# Mutating a minibinder against a YCII-related protein

The target is a YCII-related domain-containing protein from Pseudomonadota.

Target sequence: MLYASFARVRPDKVDKLQAWLAELMRRRAEVLESFRQEGTREEQAYLLPDGQGFVLVHITDADDSDQANAAYETSSLPIDIEHHAMLEECLAERLPLRPSYRCTAAGD

Starting minibinder: SKEEIEKNKKEIQRLSREIIDLLIEIAALNQAGPNKEASEALRALIDLMADIVEFSKNPTPEAIQELKEIIEALKEIRDKLRKLQ

In silico complex, binder last:
Amino acid sequence: MLYASFARVRPDKVDKLQAWLAELMRRRAEVLESFRQEGTREEQAYLLPDGQGFVLVHITDADDSDQANAAYETSSLPIDIEHHAMLEECLAERLPLRPSYRCTAAGD
Amino acid sequence: SKEEIEKNKKEIQRLSREIIDLLIEIAALNQAGPNKEASEALRALIDLMADIVEFSKNPTPEAIQELKEIIEALKEIRDKLRKLQ
């Protein structure tokens, strides 16, 4: 199943984040080891301009996003530790996943 | 002209913001009630991501028209997902 997350990139860190994404492409074997821990099949990242800067769109294909996030959060793999540090340095705020509209028919 | 290019850049920025808002809502609807139809809709959206990125960098009338068409496709996906709630 596909999951998406969104975060603003700090204006002065866009190039650094792009360089890190390229580094992940070069370190494929380490990325695949991280995927095995997470139960992840595929990961994609896109930088989209929005007039105020860039938004990182992160897309993951995994069976259980909560399990994958938990594995990532507790990972001791060097690439995952570096990834955490890079995102902490380069990202400003997360954009919450809130529908513009939600209506639920309550049974009771 | 330089004025036309700048006008097109501003329009692309506006369209890109609308696309990001649609992507956020589609992702939220998928997480609220994941199912086969929601997953297929999100996968179709992923197939559009490379085009969205390319057109957002290219301030031409053609890129603007392509982004508008993508927005209409995303609105249809969103409306379909809203009905599944």

Every structure and outcome below reflects a computer's prediction of the interface, not a laboratory measurement.

## Trial 1

Asn30→Lys + Gln31→Met changes two neighbours late in the binder's first helix. Asn30 hydrogen-bonds to the backbone of target Leu2, and Gln31 rests against target Leu97. The prediction is a regression from the starting design, which remains the incumbent.

The variant cannot be placed reliably on the target. Lysine may be a poor substitute for a short amide that reaches the backbone, but either mutation could be responsible.

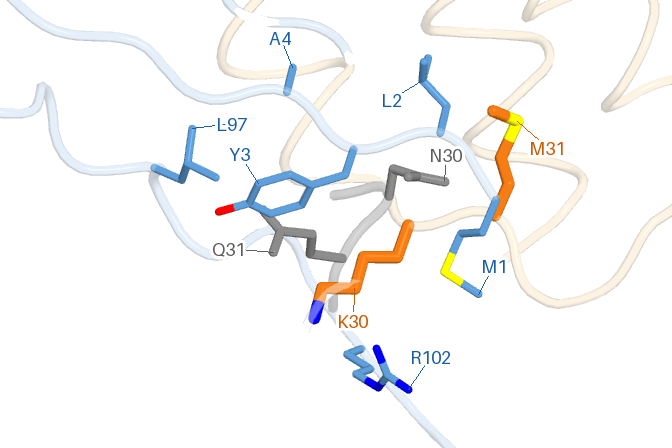
Binder Asn30→Lys + Gln31→Met, with old side chains in gray, new ones in orange, and target residues including Leu2 and Leu97 in blue. The close-ups each come from a single predicted structure, whose polar contacts are dashed; the text goes by what most predictions agree on, which may be fewer bonds.

## Trial 2

Gln13→Trp + Arg43→Thr alters both binder helices. In helix 1, Gln13 lies against target Gly51; in helix 2, Arg43 touches target Leu2 and forms a salt bridge with target Asp61. In this variant, predicted recognition of the target is poorer.

No dependable binding arrangement emerges. Threonine cannot supply the salt bridge and tryptophan may crowd the target's loop, though the two effects cannot be separated.

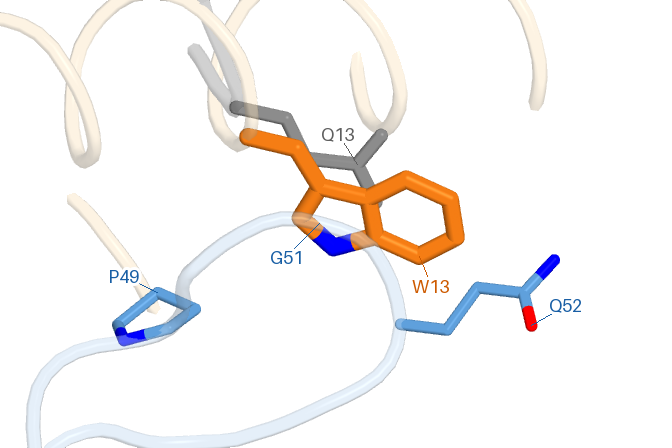
Binder Gln13→Trp beside target Pro49, Gly51 and Gln52.

## Trial 3

Met49→Ala shortens a side chain in binder helix 2 that spans target strand residues Tyr46, Leu48 and Val57. In terms of computed binding, the variant is impaired.

Its position on the target is uncertain. Alanine's single methyl group probably leaves much of this hydrophobic patch uncovered.

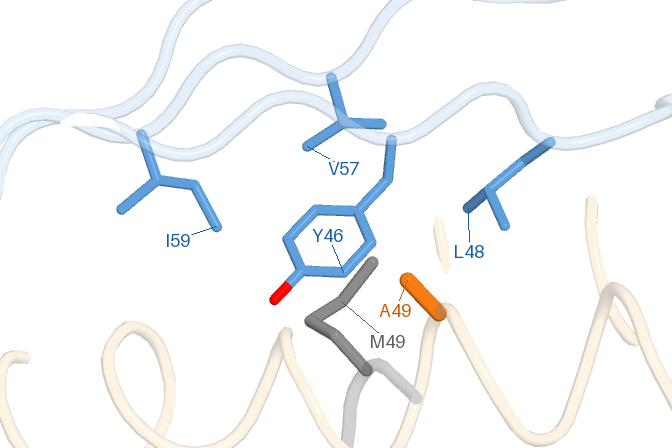
Binder Met49→Ala, laid onto the earlier design's pose, with target Tyr46, Leu48, Val57 and Ile59.

## Trial 4

Glu25→Gly removes a side chain in binder helix 1 that leans on target Ser100 and hydrogen-bonds to it. The mutation is predicted to weaken binding.

The modelled complex is too uncertain to show new contacts. The cost could come from giving up the hydrogen bond, or from glycine's flexibility, which tends to destabilize helices.

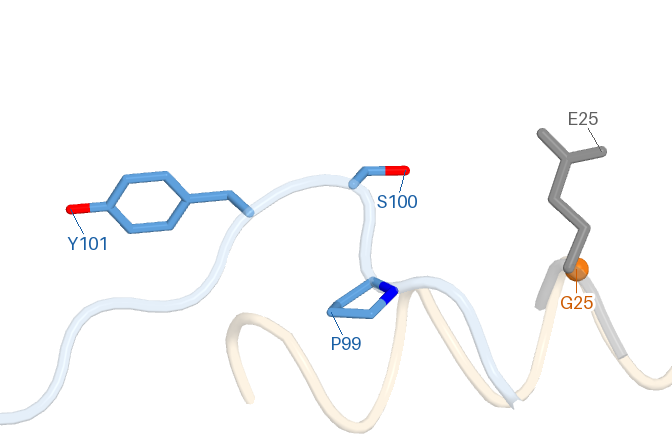
Binder Glu25→Gly near target Pro99, Ser100 and Tyr101.

## Trial 5

Ile24→Asn replaces a residue of binder helix 1 that nestles among target Phe6, Leu95 and Leu97. The variant's predicted affinity probably sinks below the incumbent's.

No trustworthy pose is found. Asparagine is not much smaller than isoleucine, but its amide needs hydrogen-bond partners, which these nonpolar side chains are unlikely to provide.

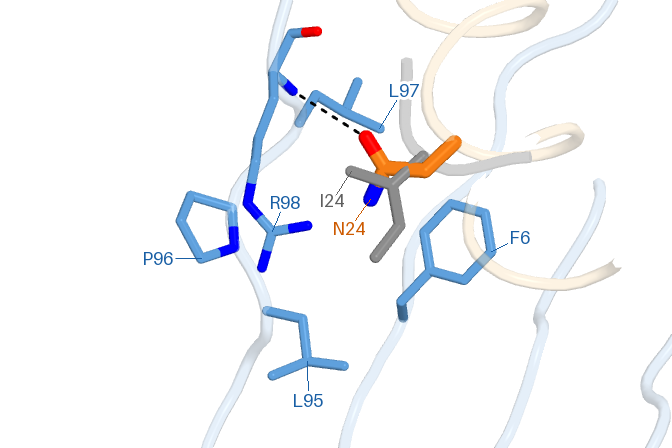
Binder Ile24→Asn with target Phe6, Leu95, Pro96 and Leu97.

## Trial 6

Val53→Arg changes a residue of binder helix 2 that sits against target Tyr46. Following this mutation, the modelled complex shows severely impaired binding.

The binder has no well-defined placement. A plausible reading is that a long, charged side chain cannot reproduce valine's compact fit against the aromatic ring.

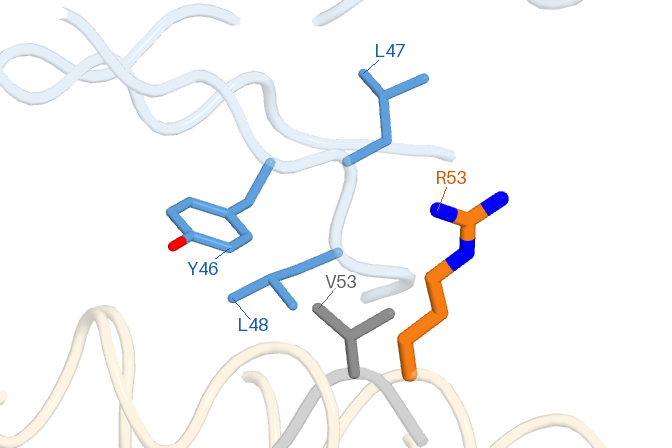
Binder Val53→Arg, laid onto the earlier design's pose, with target Tyr46, Leu47 and Leu48.

## Trial 7

Gln13→Asn trims one methylene from the binder residue that meets target Gly51. The prediction is essentially no change from the incumbent, so the starting design stays.

Asn13 only grazes target Pro49, Asp50 and Gly51. Close packing on this loop therefore seems dispensable, at least while the side chain remains a polar amide.

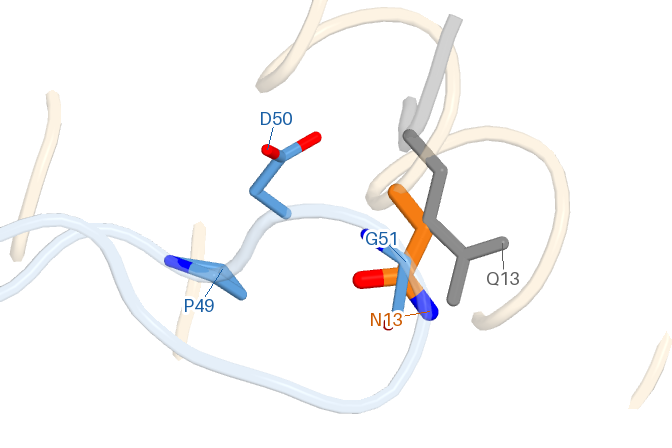
Binder Gln13→Asn beside target Pro49, Asp50 and Gly51.

## Trial 8

Ser16→Val + Glu25→Met makes two positions in binder helix 1 nonpolar. Ser16 touches target Pro49, while Glu25 hydrogen-bonds to target Ser100. The variant is expected to recognize the target less well.

Its docking is unresolved. Neither new side chain is a good hydrogen-bond partner, and branched valine may fit awkwardly beside the proline, but the pair does not reveal which matters.

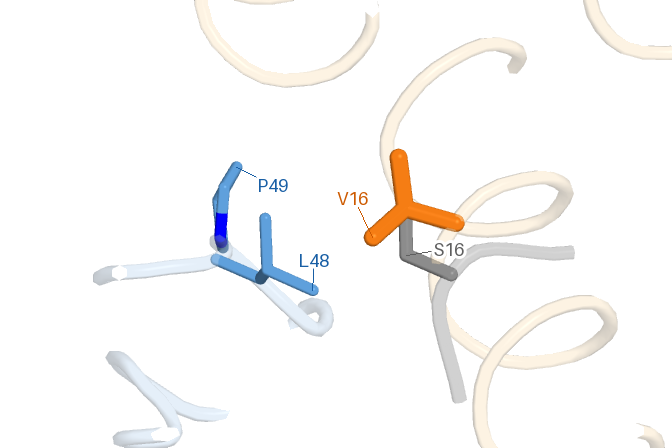
Binder Ser16→Val next to target Leu48 and Pro49.

## Trial 9

Ala27→Asp puts a carboxylate in binder helix 1, where alanine touches target Phe6. Predicted binding is greatly improved, and the variant becomes the incumbent.

Asp27 rests on target Ala4 and hydrogen-bonds to its backbone. Elsewhere, binder Ser16 gains a hydrogen bond to the backbone of target Pro49, and binder Ile24 trades target Leu97 for Pro96. Binder Ile20 and Ala28 let go of target Asp50 and Leu97, respectively. The likely lesson is that a strand with nonpolar side chains can still offer polar backbone groups, and engaging one may help seat the whole helix.

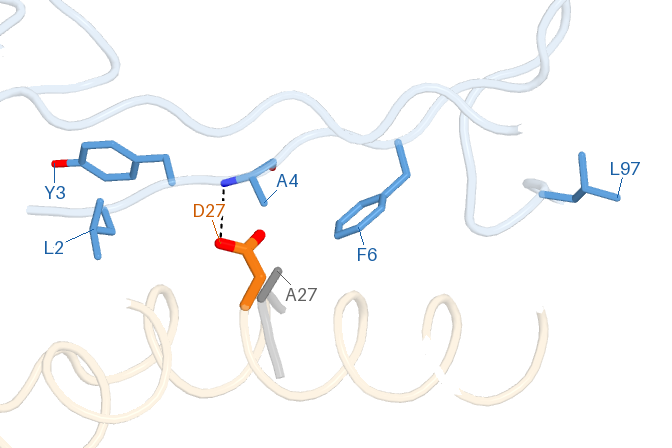
Binder Ala27→Asp with target Leu2, Tyr3, Ala4 and Phe6.

## Trial 10

Ile24→Ser + Arg43→Asp is made on the binder carrying Asp27. Here Ile24 contacts target Phe6, Leu95 and Pro96, while Arg43 touches target Leu2 and forms salt bridges with target Glu42 and Asp61. The pair sharply weakens computed binding.

The variant finds no convincing pose. Serine offers little hydrophobic surface, and aspartate may be repelled by the acidic residues that arginine pairs with. Either could account for the loss.

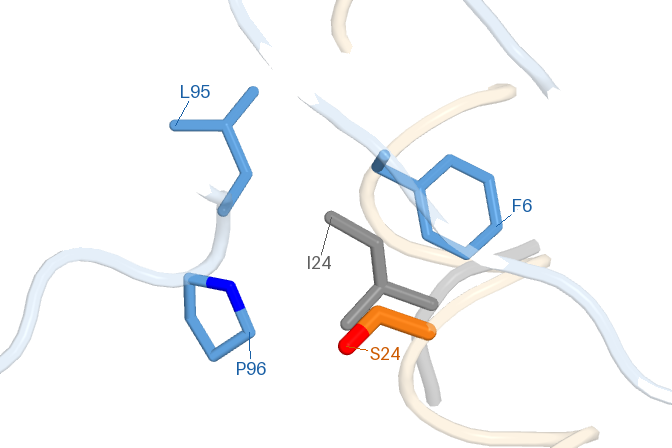
Binder Ile24→Ser, laid onto the earlier design's pose, with target Phe6, Leu95 and Pro96.

## Trial 11

Gln13→Ile puts a branched hydrocarbon where the binder's glutamine meets target Gly51. The variant's modelled affinity probably falls far below the incumbent's.

Ile13 lies against both Asp50 and Gly51 of the target, so a lack of contact is not the explanation. Since asparagine is tolerated in the starting design, this acidic loop may prefer a polar neighbour that leaves it well hydrated.

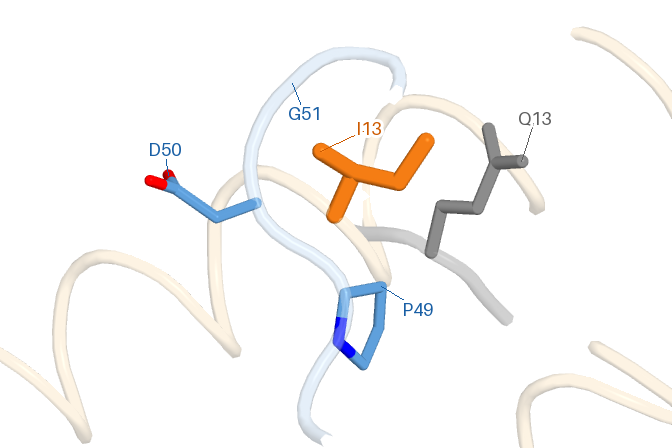
Binder Gln13→Ile beside target Pro49, Asp50 and Gly51.

## Trial 12

Leu23→Val + Ala50→Gly shrinks one residue in each binder helix. Leu23 contacts target Phe6, and Ala50 just brushes target Tyr46. After these mutations, the complex shows much poorer predicted binding.

How the partners meet is unclear. Valine may fall short of the phenyl ring, and both replacements favor helices less than the originals, so the cause could lie in packing or in the binder's own fold.

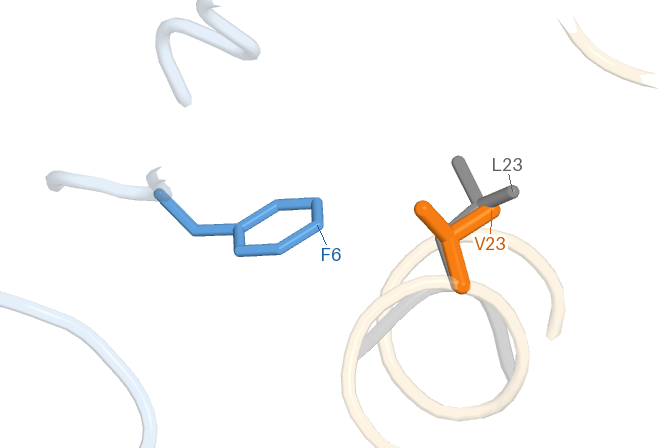
Binder Leu23→Val, laid onto the earlier design's pose, with target Phe6.

## Trial 13

Ile24→Met + Asp27→Tyr changes successive turns of binder helix 1. Ile24 touches target Phe6, Leu95 and Pro96, and Asp27 bonds to the backbone of target Ala4. The computed result is a step back from the incumbent.

Met24 keeps target Phe6 and Leu95 but exchanges Pro96 for Leu97. Tyr27 retains the backbone bond and spreads over target Tyr3, Ala4 and Leu97. However, target Leu2 loses its hydrogen bond with binder Asn30 and its contact with binder Ile46. The new side chains may make room for themselves at their neighbours' expense.

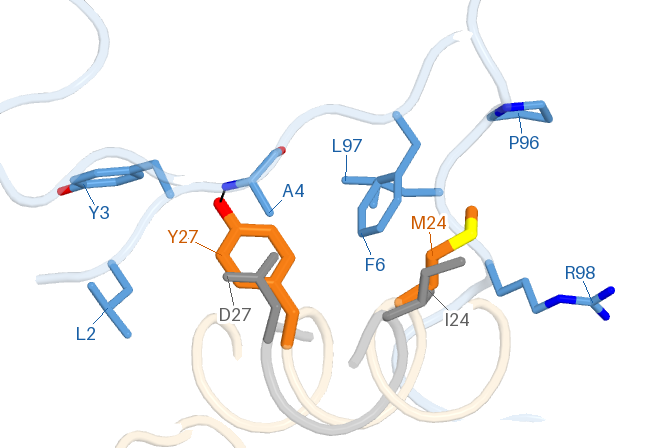
Binder Ile24→Met + Asp27→Tyr among target residues including Tyr3, Ala4, Phe6 and Leu97.

## Trial 14

Arg17→Gln + Ser56→Phe changes two binder residues facing one target loop. Arg17, in helix 1, lies against target Asp50, and Ser56, in helix 2, against target Pro49. In this variant, modelled recognition is far poorer.

Both new residues keep those partners, but binder Gln13, Ile52 and Val53 lose target Gly51, Leu48 and Tyr46, respectively. The phenyl ring may prop this end of the interface open, and removing a positive charge near target Asp50 could also contribute.

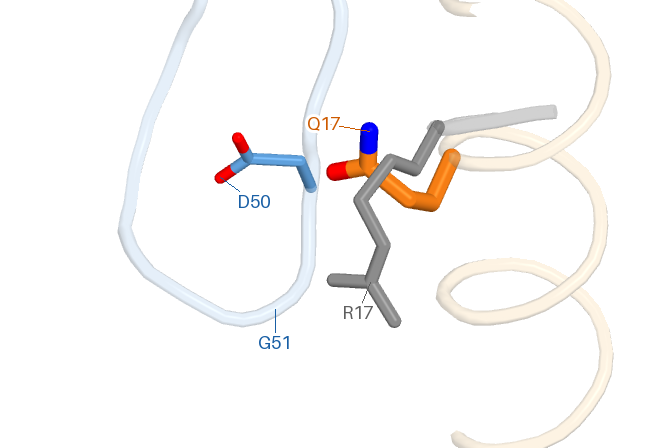
Binder Arg17→Gln beside target Asp50 and Gly51.

## Trial 15

Ser39→Asn lengthens a residue in binder helix 2 that only skims target Leu2. As far as predicted binding goes, the variant is improved, giving a new incumbent with Asp27 and Asn39.

Asn39 hydrogen-bonds to the backbone of target Leu2. Its amide probably bridges a gap that serine is too short to cross, adding a hold on the strand already engaged by binder Asp27 and Asn30.

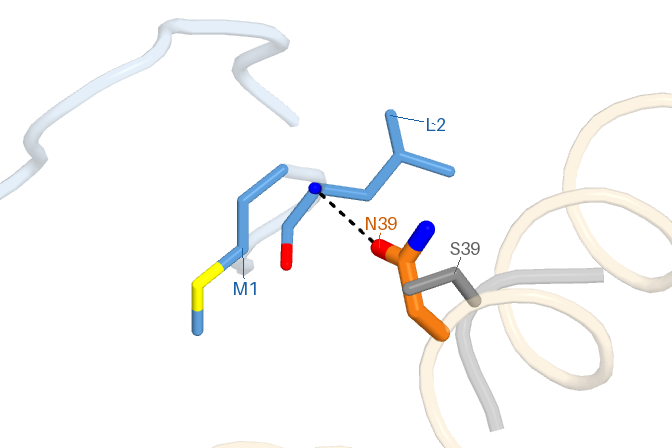
Binder Ser39→Asn with target Met1 and Leu2.

## Trial 16

Val53→Lys replaces a binder valine that now contacts both Tyr46 and Leu48 of the target. The mutation is expected to weaken binding greatly.

Lys53 finds no lasting partner. Binder Ile46 and Ser56 lose target Leu2 and Pro49, respectively, while binder Asn39 picks up target Met1 and binder Met49 picks up target Leu48. Together with the arginine trial, this suggests that long, positively charged side chains do not suit this hydrophobic patch.

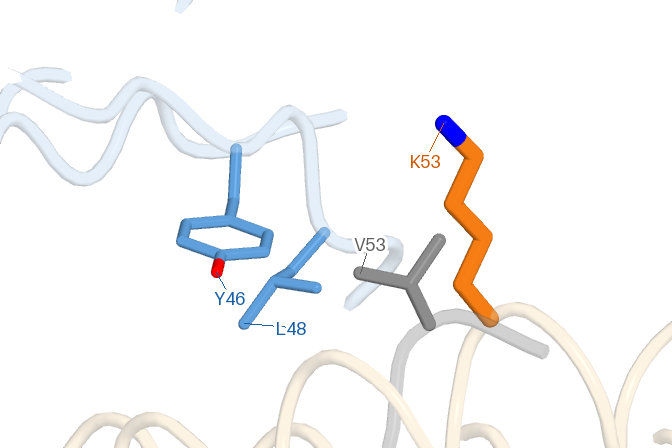
Binder Val53→Lys with target Tyr46 and Leu48.

## Trial 17

Asp27→Lys + Ser56→Trp reverses the charge of the binder residue bonded to target Ala4 and enlarges the one touching target Pro49. The variant's computed affinity probably drops far beneath the incumbent's.

Both positions keep their contacts, and others appear, including a hydrogen bond from binder Gln13 to the backbone of target Gly51. Yet binder Asn30 loses its bond to target Leu2, and binder Val53 leaves target Tyr46. These losses echo trials 13 and 14, hinting that large residues at binder positions 27 and 56 disturb their neighbours, although neither mutation is tested alone.

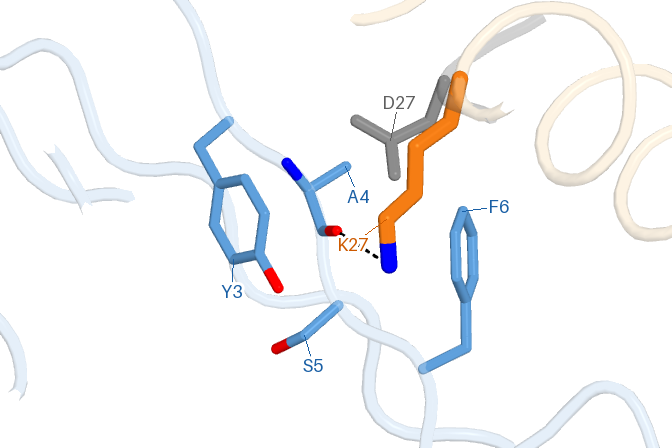
Binder Asp27→Lys beside target Tyr3, Ala4, Ser5 and Phe6.

## Trial 18

Ile46→Val + Asp47→Glu makes two conservative changes in binder helix 2. Ile46 contacts target Leu2 and Ile59, whereas Asp47 has no consistent partner on the target. Following these mutations, the complex shows improved predicted binding, and both are kept.

Val46 touches only target Ile59, and Glu47 also lacks a regular partner, so the contacts do not explain the gain. Valine might let the helix settle more comfortably, or glutamate might stabilize it, being a better helix former than aspartate.

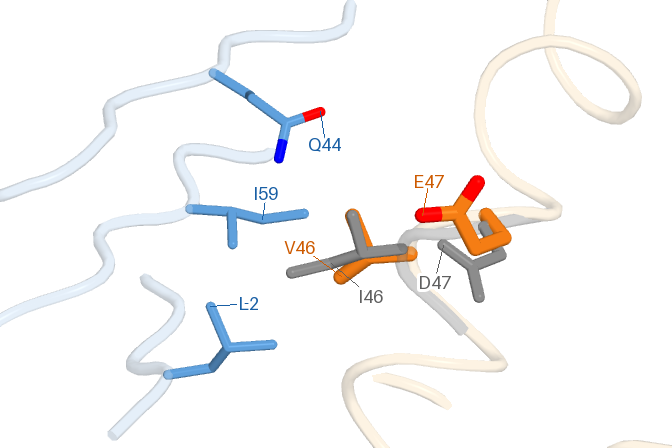
Binder Ile46→Val + Asp47→Glu with target Leu2, Gln44 and Ile59.

## The final design

The best design carries Ala27→Asp + Ser39→Asn + Ile46→Val + Asp47→Glu. Its interface is modelled with confidence, and it is predicted to bind far better than the starting design.

Final minibinder: SKEEIEKNKKEIQRLSREIIDLLIEIDALNQAGPNKEANEALRALVELMADIVEFSKNPTPEAIQELKEIIEALKEIRDKLRKLQ

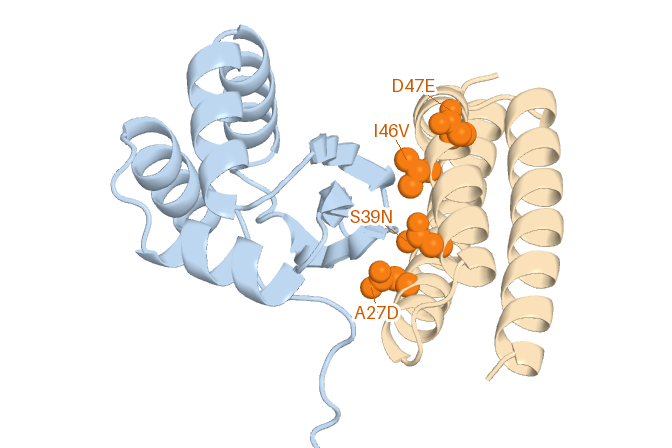
The whole final complex, with the target in pale blue, the binder in pale orange, and side chains that differ from the start as orange spheres.

## What this target wants from a binder

The predictions favor short polar side chains along the backbone of the target's first strand. Binder Asp27, bonded to target Ala4, brings the largest gain, and binder Asn30 holds the backbone of target Leu2. Binder Asn39 also helps, although in the final complex it rests on target Met1 without its earlier hydrogen bond.

Across the target's sheet, they favor hydrophobic residues of moderate size. Binder Leu23 and Ile24 cover target Phe6, binder Val46 meets target Ile59, and binder Ile20, Met49, Ile52 and Val53 share the patch formed by target Tyr46, Leu48, Val55 and Val57. Single mutations most directly support binder Ile24, Met49 and Val53.

Around that core, the favored binder keeps a polar amide at position 13, small serines at 16 and 56 beside target Pro49, and arginines at 17 and 43 near target Asp50 and Asp61. The evidence for the serines and arginines comes only from paired mutations.

The predictions argue against a positive charge at binder position 53, isoleucine at 13, a small polar residue at 24, alanine at 49 and glycine at 25. More tentatively, they disfavor long or bulky side chains at 27 and 56, which keep their own contacts while nearby ones disappear.